# Shaping a minibinder against a bacterial aldolase

The target is a bacterial enzyme, the bifunctional 4-hydroxy-2-oxoglutarate aldolase/2-dehydro-3-deoxy-phosphogluconate aldolase. The site spans its N-terminal residues, the helix that follows them, and neighbouring helix ends and loops.

Target sequence: MVHKEYIIQEILNHKIIAIARGIYGEKCIKLAQALHKGGIRLLEITFDQSNSQSLKETADTLQQLNCTLGDTMLFGAGTVISTQDVDLAANAGAQFIISPNTDESIIAETLKQGLVSIPGAMTPSEILKANRWGADFVKLFPAAQLGYDYIKSIRAPINHVKLLATGGVNSDNVGSFLKLGMAGVGVGGNLCSKVLVSEGRFDEITGAAMKYIAAVRGDK

The starting design is a 94-residue minibinder that meets the site mainly through its second and third helices.

Starting sequence: MEYSEISEEEFEKFLDEMAEAMREALKKSDSPISEEDFEEKLKEYREEMLEFFREHGGSNANRFMNDARLFARYLFGDNPPDLSDVFQKYFFKR

Predicted structure:
């Protein structure tokens, strides 16, 4: 669909995908609003695969986010590990689909649904397979544990694939990942803190978001 | 929130009314896009959305509304037209 190219460009422009894990409903709306105030425009809501009832809760949250903030933010589903998960997320209005693994059937279903595909990978073979299967981005996970030297080594022969660094990203290292040629980053609990959300400390989340935005822009 | 399933005929009307709302918004816009380029984008969008509708059916109201909002943002940036009245007419139960 025409809007898919728009979503890809928005990911390239904004660079930061905030990751909300285990945060649902009204609390997730407030989280998204706090992130938006801080300059974040992209939010991934993860499925909890250990609890089948929570899959509907995640989908309901995505629908609420789109109804409330869909004019100003883009929302995707994370921890998508089956084609049923893709269908559930698509029906809830997810614009991008993020997986922890490199699975051809999930990539294919995501593309068939007209959504942005972001499978996870750790190795050159996984990255190249995902790219060959049509993934729009590849989530390099877990980025901080793999380290900068590993990422440099990957990027030398594989500089044609758009990579998003996820895992251990914080406001101090986000700039380093982008300088290594990452198209963007995923940031979880360092930004979308369950503790801050549960305690209603949304102004602190806004402040954290501003630090990430400043680091991405190179501001001091 | 209760959504109606939409027929292909109703979806075509939705796309036409959405396009008209966007044409009205262009008249008020400072956008440098030519009317020719704007109409080409509307035509391409209509064709793609009808193809998608035929493959996936009319039960995806939330998805169609989200896609229309994104297309409006694509055309107008930070000042897209408000499509709420068109959405209400075609996608919500009476």
């Amino acid at each position: 669909m025409v809007h898919k190219e728009y979503i890809i460009q928005e990911i390239l422009n904004h660079k930061i995908i905030a990751i909300a894990r285990g945060i649902y409903g009204e609390k997730c709306i407030k989280l998204a609003q706090a992130l938006h105030k801080g300059g974040i425009r992209l939010l991934e809501i993860t499925f909890d695969q250990s609890n089948s009832q929570s899959l509907k809760e995640t989908a309901d949250t995505l629908q609420q986010l789109n109804c409330t903030l869909g004019d100003t933010m883009l929302f995707g589903a994370g921890t998508v590990i089956s084609t049923q998960d893709v269908d559930l997320a698509a029906n809830a209005g997810a614009q991008f689909i993020i997986s922890p693994n490199t699975d051809e059937s999930i990539i294919a279903e995501t593309l068939k649904q007209g959504l942005v595909s972001i499978p996870g990978a750790m190795t050159p073979s996984e990255i190249l397979k995902a790219n060959r299967w049509g993934a729009d981005f590849v989530k390099l996970f877990p980025a901080a544990q793999l380290g900068y030297d590993y990422i440099k080594s990957i990027r030398a022969p594989i500089n044609h694939v758009k990579l998003l660094a996820t895992g251990g990203v914080n406001s101090d290292n986000v700039g380093s990942f982008l300088k290594l040629g990452m198209a963007g980053v995923g940031v979880g609990g360092n930004l979308c803190s369950k503790v801050l959300v549960s305690e209603g400390r949304f102004d602190e989340i806004t402040g954290a978001a501003m630090k990430y935005i400043a680091a991405v822009r190179g501001d001091k | 929130m209760e959504y109606s399933e939409i027929s292909e005929e109703e979806f075509e009307k939705f796309l036409d009314e959405m396009a008209e709302a966007m044409r009205e918004a262009l008249k008020k816009s400072d956008s440098p896009i030519s009317e020719e380029d704007f109409e080409e984008k509307l035509k391409e969008y209509r064709e793609e959305m009808l193809e998608f509708f035929r493959e996936h059916g009319g039960s995806n109201a939330n998805r169609f509304m989200n896609d229309a909002r994104l297309f409006a943002r694509y055309l107008f940036g930070d000042n897209p037209p408000d499509l709420s009245d068109v959405f209400q007419k075609y996608f919500f139960k009476r």

All structures and outcomes here come from a structural model, so they are plausible predictions that no experiment has checked. Each candidate changes the binder and is compared with the baseline, the best design so far.

## N66V

What happens when valine replaces Asn66 in the binder's third helix?

Result: The candidate ranks higher and becomes the baseline. The asparagine rests against the target's Asn66 and hydrogen-bonds to the backbone of target Gly93. Valine gives up that bond and lies against both residues. A compact nonpolar group probably suits this spot because it can be buried without needing polar partners.

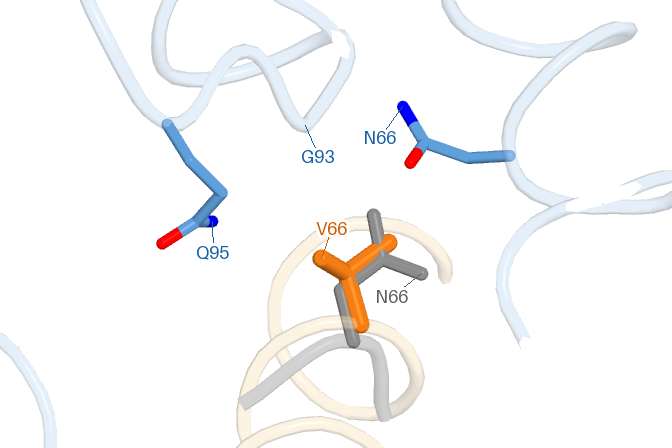
N66V beside target Asn66, Gly93 and Gln95, with the old side chain gray, the new one orange and the target's residues blue. These views use one predicted model apiece and draw its polar contacts as dashes; some don't hold up in repeat predictions, and the text doesn't count them.

## R73S

Can serine stand in for the binder's Arg73?

Result: It ranks lower, and arginine stays. From the third helix, Arg73 hydrogen-bonds to target Tyr6, lies against Tyr6 and Asp71, and forms a salt bridge with Glu10. Serine only grazes Tyr6, and appears too short to span the gap.

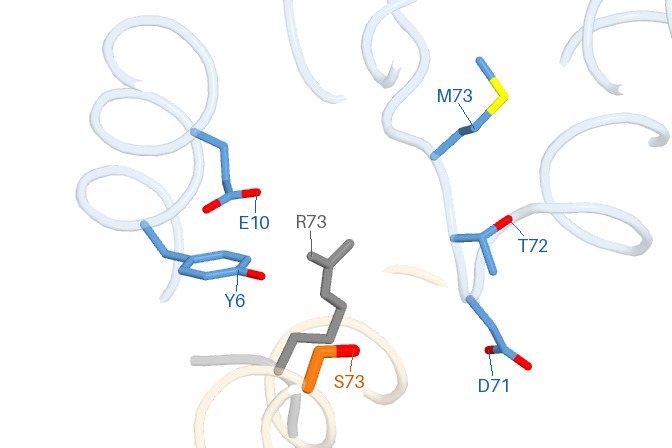
R73S with target Tyr6, Glu10 and Asp71.

## L70W

How does tryptophan fare in place of Leu70, midway along the binder's third helix?

Result: This design ranks better, and Trp70 joins Val66 in the baseline. Leucine touches target His3, Ile7 and Gln95. Tryptophan keeps these and adds Tyr6, Met73 and Leu74, suggesting that its broad ring covers this largely hydrophobic patch more fully.

Elsewhere, binder Glu55 gains a salt bridge with target Lys112. Binder Arg73 loses its hydrogen bond to target Tyr6 and its salt bridge with Glu10, so a better design can do without those bonds.

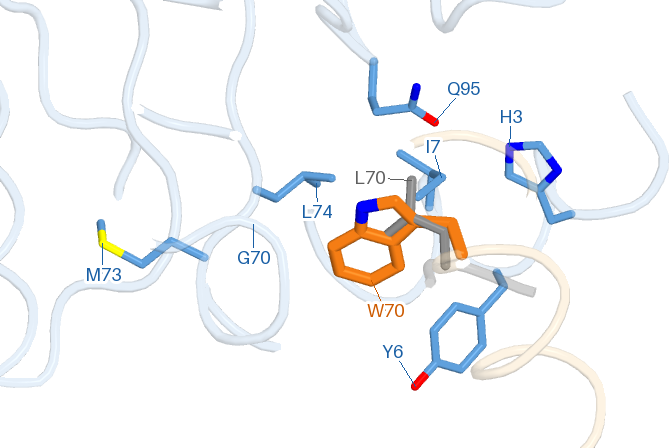
L70W among target His3, Tyr6, Ile7, Met73, Leu74 and Gln95.

## E48D+Y74F+G77A

What follows from shortening the binder's Glu48, removing the hydroxyl of Tyr74 and putting alanine at loop position 77?

Result: The candidate ranks far worse and is dropped. In the baseline, Glu48 on the second helix touches target Met1 and hydrogen-bonds to the Val2 backbone. Tyr74 covers target Val2, His3 and Tyr6, while Gly77 just brushes Tyr6. The new design has no reliable placement on the target, so contacts cannot show which change is responsible.

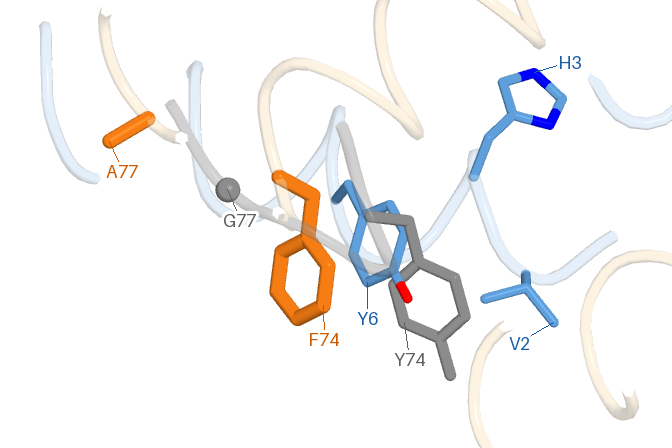
Y74F and G77A near target Val2, His3 and Tyr6.

## E44I+F52Q+D67N

What about two changes in the binder's second helix, along with a neutral amide at position 67 in the third?

Result: The design ranks higher, and all three changes carry forward. Ile44 settles against target Val2, which glutamate hardly reached, a natural pairing of nonpolar groups. Position 52 switches partners: phenylalanine lies on target Met1, whereas glutamine hydrogen-bonds to the Lys112 backbone and touches Gln113. Asn67 loses the aspartate's hydrogen bond to target Gln95 and only skims Met1 and His3.

Binder Tyr45 also gains contact with target Val2 and His3, and binder Arg63 trades a hydrogen bond to the target's Gln113 backbone for one to Asn91. No single change can take the credit.

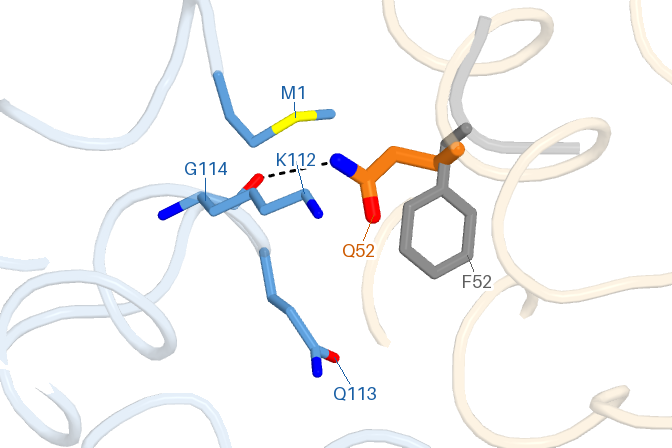
F52Q with target Met1, Lys112 and Gln113.

## E48Q

Does the binder's Glu48 need its charge?

Result: The ranking is about the same, so the baseline keeps glutamate. Both side chains lie against target Met1 and Val2 and hydrogen-bond to the Val2 backbone. An amide of the same length evidently can do the same job.

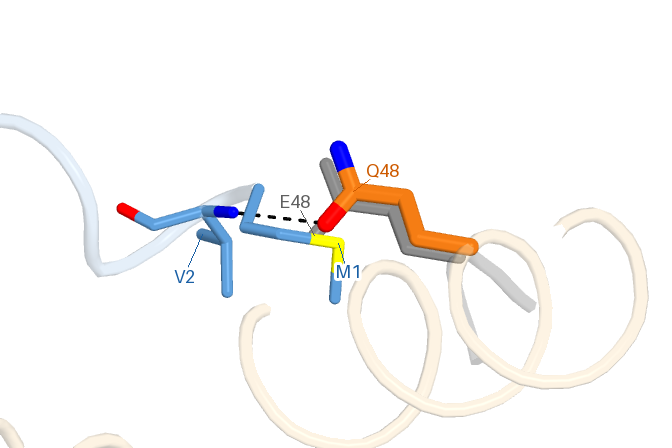
E48Q beside target Met1 and Val2.

## W70M

How does flexible methionine compare with the binder's Trp70?

Result: Methionine ranks worse and is set aside. It retains target Ile7, Leu74 and Gln95 and picks up His3, but loses Tyr6 and Glu10. Binder Asn67 gains a hydrogen bond to target Gln95, without making up the difference. A slim hydrophobic chain probably cannot cover the patch as the ring does.

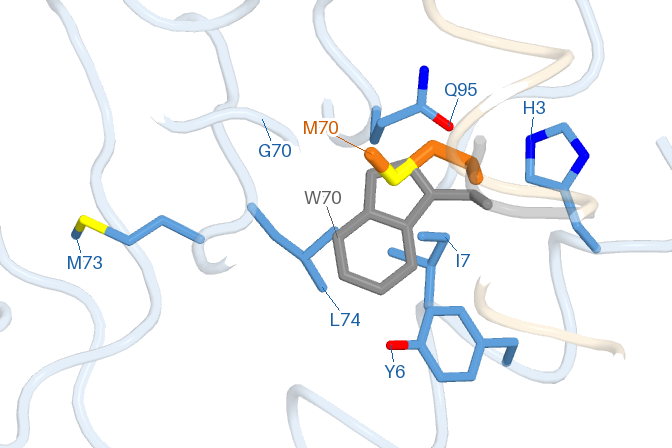
W70M among target His3, Tyr6, Ile7, Leu74 and Gln95.

## M1P+Y3L+E48Q

What if glutamine at 48 comes with two changes in the binder's N-terminal loop?

Result: The candidate ranks about level, and the baseline stands. Neither methionine nor proline at binder position 1 makes lasting contact. Leu3 only brushes target Gln63, where Tyr3 rests against it, and Gln48 again reproduces the glutamate's contacts. The binder's tail seems to contribute little.

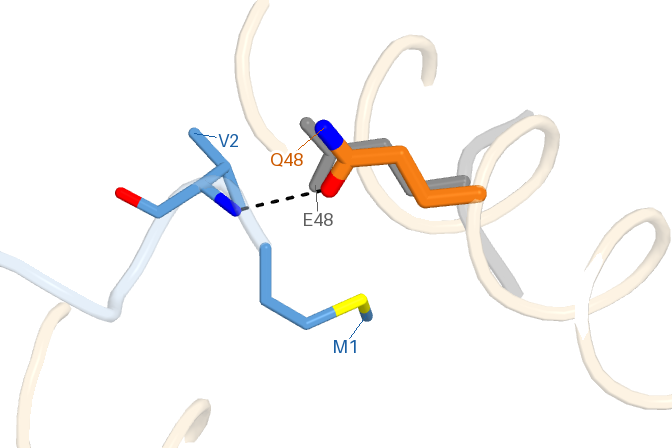
E48Q with target Met1 and Val2.

## H56K

What does lysine do in place of His56 on the binder's second helix?

Result: The ranking hardly moves, and histidine stays. His56 touches target Gln113, while lysine forms a salt bridge with target Asp87. The new charge pair may simply offset lost contacts, which include binder Asn60 against target Asn91. Exposed salt bridges often add little because water competes for both partners.

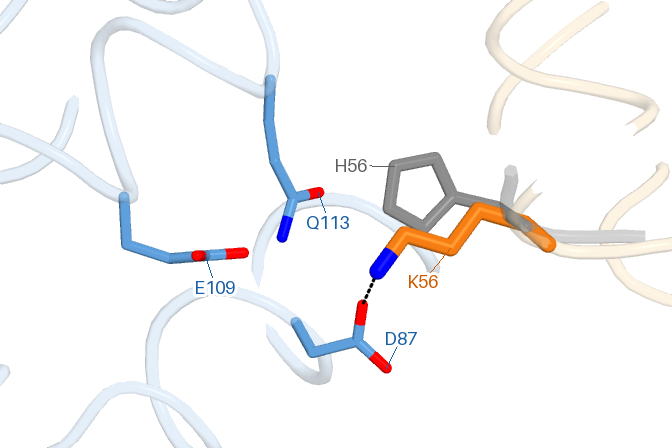
H56K near target Asp87, Glu109 and Gln113.

## W70T

How does a small polar threonine fare at the binder's position 70?

Result: It ranks far lower, so tryptophan remains. Threonine touches target His3 and Ile7 and hydrogen-bonds to Gln95, but leaves Tyr6, Glu10 and Leu74 behind. Taken with leucine and methionine, this suggests that broad nonpolar coverage matters more here than an added hydrogen bond.

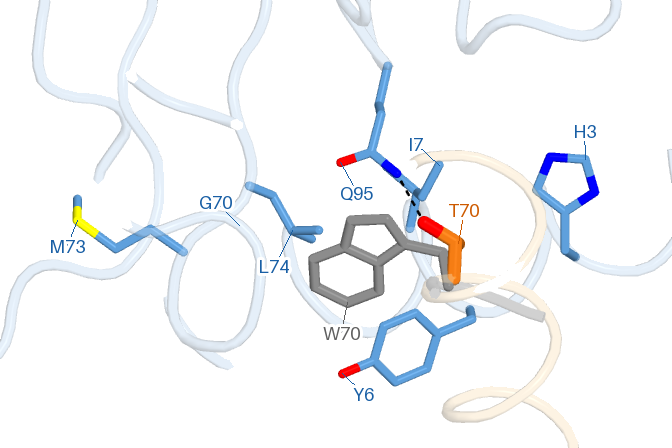
W70T among target His3, Tyr6, Ile7, Leu74 and Gln95.

## E48D+E55A+R63T

What happens when three long, charged binder side chains are shortened together?

Result: The design ranks much worse and is discarded. Asp48 keeps the hydrogen bond to the target's Val2 backbone but no longer lies against that residue. Ala55 cannot form the salt bridge with target Lys112.

Arg63, early in the third helix, pairs with target Asp87, rests on Ala90 and Asn91, and hydrogen-bonds to Asn91 and Gln113. Threonine offers only a hydrogen bond to the Ala90 backbone. Losing that network is a plausible cause, though the changes are not separated.

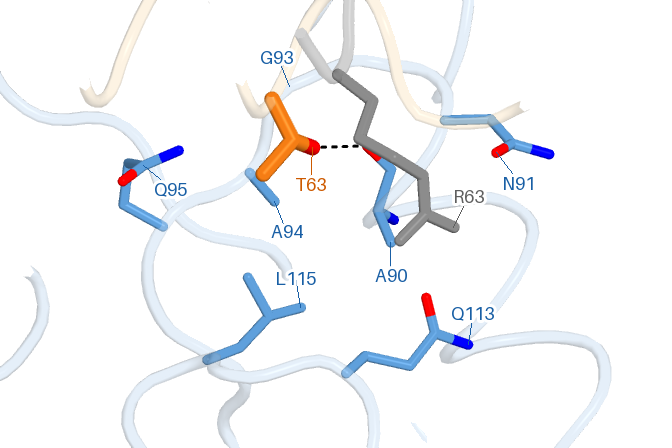
R63T near target Ala90, Asn91 and Gln113.

## N62E

What is the effect of glutamate at the binder's position 62, also early in the third helix?

Result: The candidate ranks about the same and is not adopted. Asn62 touches target Gln63. Glutamate keeps that contact, adds a hydrogen bond to it and reaches Ala92. The contacts do not explain why these additions bring no gain.

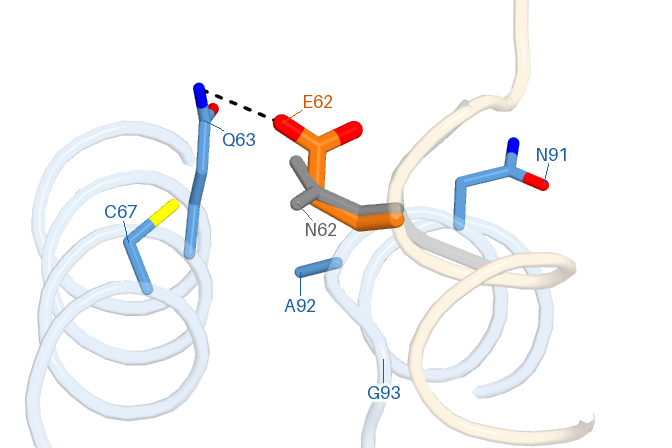
N62E beside target Gln63 and Ala92.

## Y45H+N62G+F71S

How does the binder respond to smaller residues at positions 45, 62 and 71?

Result: This combination ranks lower and goes no further. Tyr45 and Phe71 both lie against target Val2 and His3, while neither His45 nor Ser71 holds a lasting contact. Gly62 uses its backbone to hydrogen-bond with target Gln63 and Asn91.

The binder shifts, bringing its Met65 against target Gln63 and Cys67, while its Ile44 and Glu48 lose contacts with the target's N-terminus. A looser grip on that segment may explain the decline, but no one change is isolated.

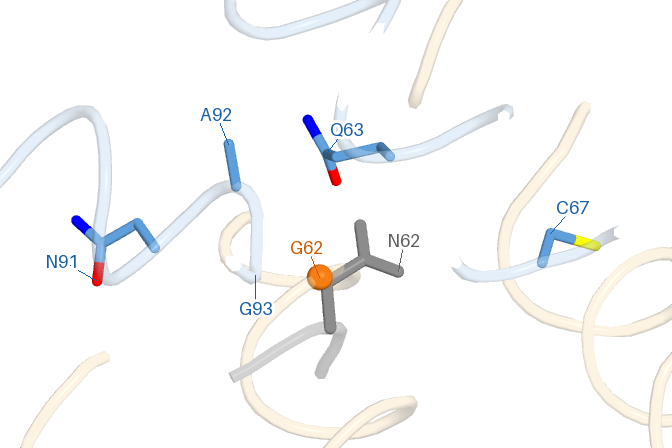
N62G near target Gln63 and Asn91.

## V66N+W70M+Y74K

What comes of placing asparagine, methionine and lysine along one face of the binder's third helix?

Result: The candidate ranks far worse, and the baseline is unchanged. No dependable arrangement of the complex emerges. In the baseline, Val66 meets target Asn66, Gly93 and Gln95, Trp70 covers the patch around target Ile7, and Tyr74 lies on target Val2, His3 and Tyr6. Asn66 and Met70 each rank below the baseline's residues in earlier single comparisons, so the lysine's share is unknown.

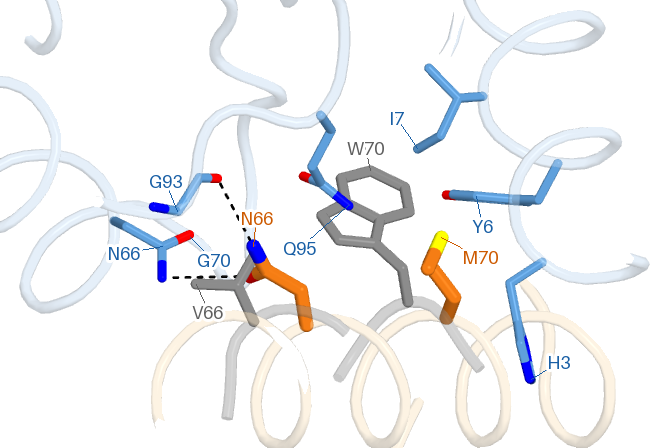
W70M and V66N near target Tyr6, Ile7, Asn66, Gly93 and Gln95.

## E55Q+N60L+R73K

What do glutamine at binder position 55, leucine at loop position 60 and lysine at 73 do together?

Result: The ranking is essentially unchanged, and none is kept. Gln55 loses the salt bridge with target Lys112. Leu60 still touches target Asn91 but cannot hydrogen-bond to it as asparagine does. Lys73, like arginine, lies on target Tyr6 and bonds to the Asp71 backbone. The two lost polar links look dispensable, unless the changes offset one another.

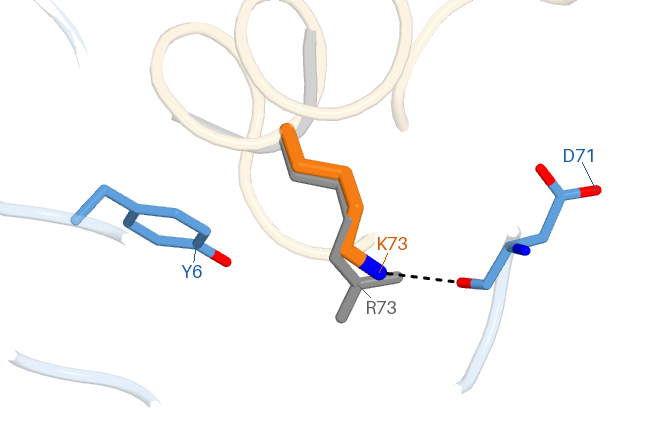
R73K with target Tyr6 and Asp71.

## E48G+H56Y+R63F

How does the binder fare with glycine at 48 and aromatic rings at 56 and 63?

Result: It ranks far lower and is dropped, with no trustworthy position on the target. Glycine removes the side chain that meets target Met1 and Val2, and it can weaken a helix. Tyrosine adds bulk where His56 touches target Gln113. Phenylalanine cannot supply Arg63's side-chain bonds to target Asp87, Asn91 and Gln113. Any of these could contribute.

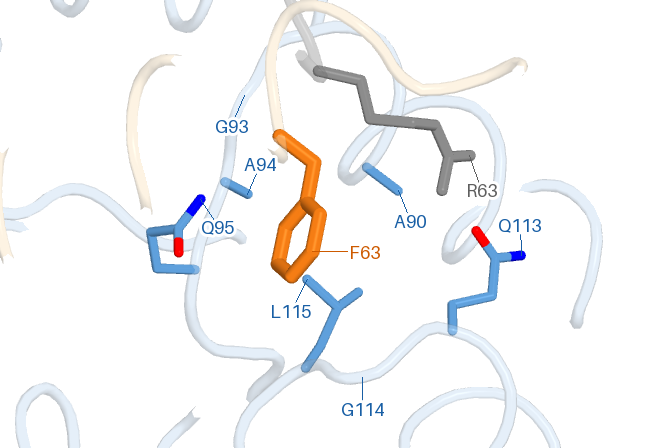
R63F near target Ala90, Gln95 and Gln113.

## F71Y

What does adding a hydroxyl to the binder's Phe71 do?

Result: The design ranks far worse, and phenylalanine stays. Phe71 lies against target Val2 and His3, while tyrosine keeps only Val2. Binder Tyr45 also loses target His3, though binder Asn67 and Trp70 gain it. The hydroxyl may crowd a snug spot or be buried without a partner, but these modest shifts do not fully explain so large a drop.

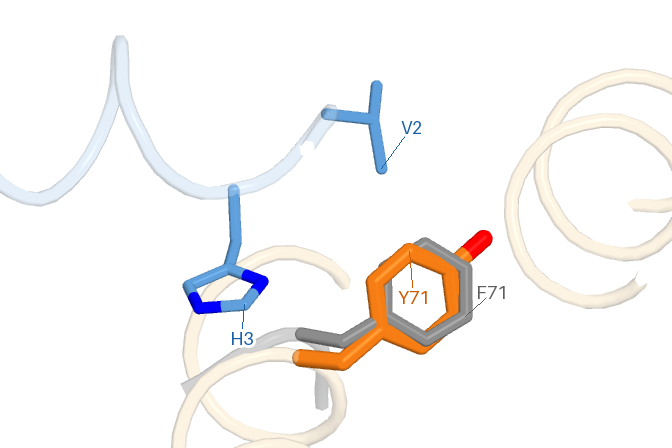
F71Y beside target Val2 and His3.

## The final design

The best design carries E44I+F52Q+N66V+D67N+L70W. It ranks far better than the start, and its interface is predicted with confidence.

Final sequence: MEYSEISEEEFEKFLDEMAEAMREALKKSDSPISEEDFEEKLKIYREEMLEQFREHGGSNANRFMVNARWFARYLFGDNPPDLSDVFQKYFFKR

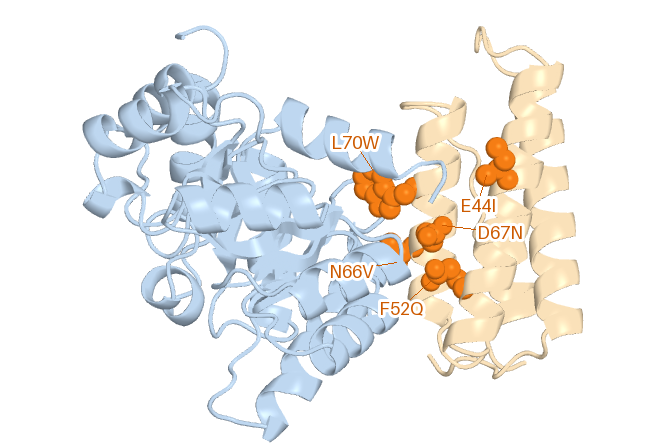
The final complex, with the target pale blue, the binder pale orange and side chains that differ from the start as orange spheres.

## What this target wants

The predictions favor a nonpolar face on the binder's third helix: a compact valine at 66 against target Asn66 and Gly93, a broad tryptophan at 70 over target Tyr6, Ile7 and Leu74, and phenylalanine at 71 against target Val2 and His3. Position 73 appears to need a long side chain, arginine or lysine, that reaches target Tyr6 and Asp71.

Around the target's N-terminus, the favored design places Ile44, Tyr45 and Tyr74, with glutamate or glutamine at 48 bonding to the backbone of target Val2. Binder Gln52 and Arg63 supply polar links near target Gln113. Apart from the charge swap at 48, these positions are only changed in combinations, so their individual roles are less certain.

The predictions disfavor smaller residues at 70, tyrosine at 71, serine at 73, and the combinations that shorten 48 or replace Arg63. Extra polar contacts from positions 56 and 62 bring no predicted benefit.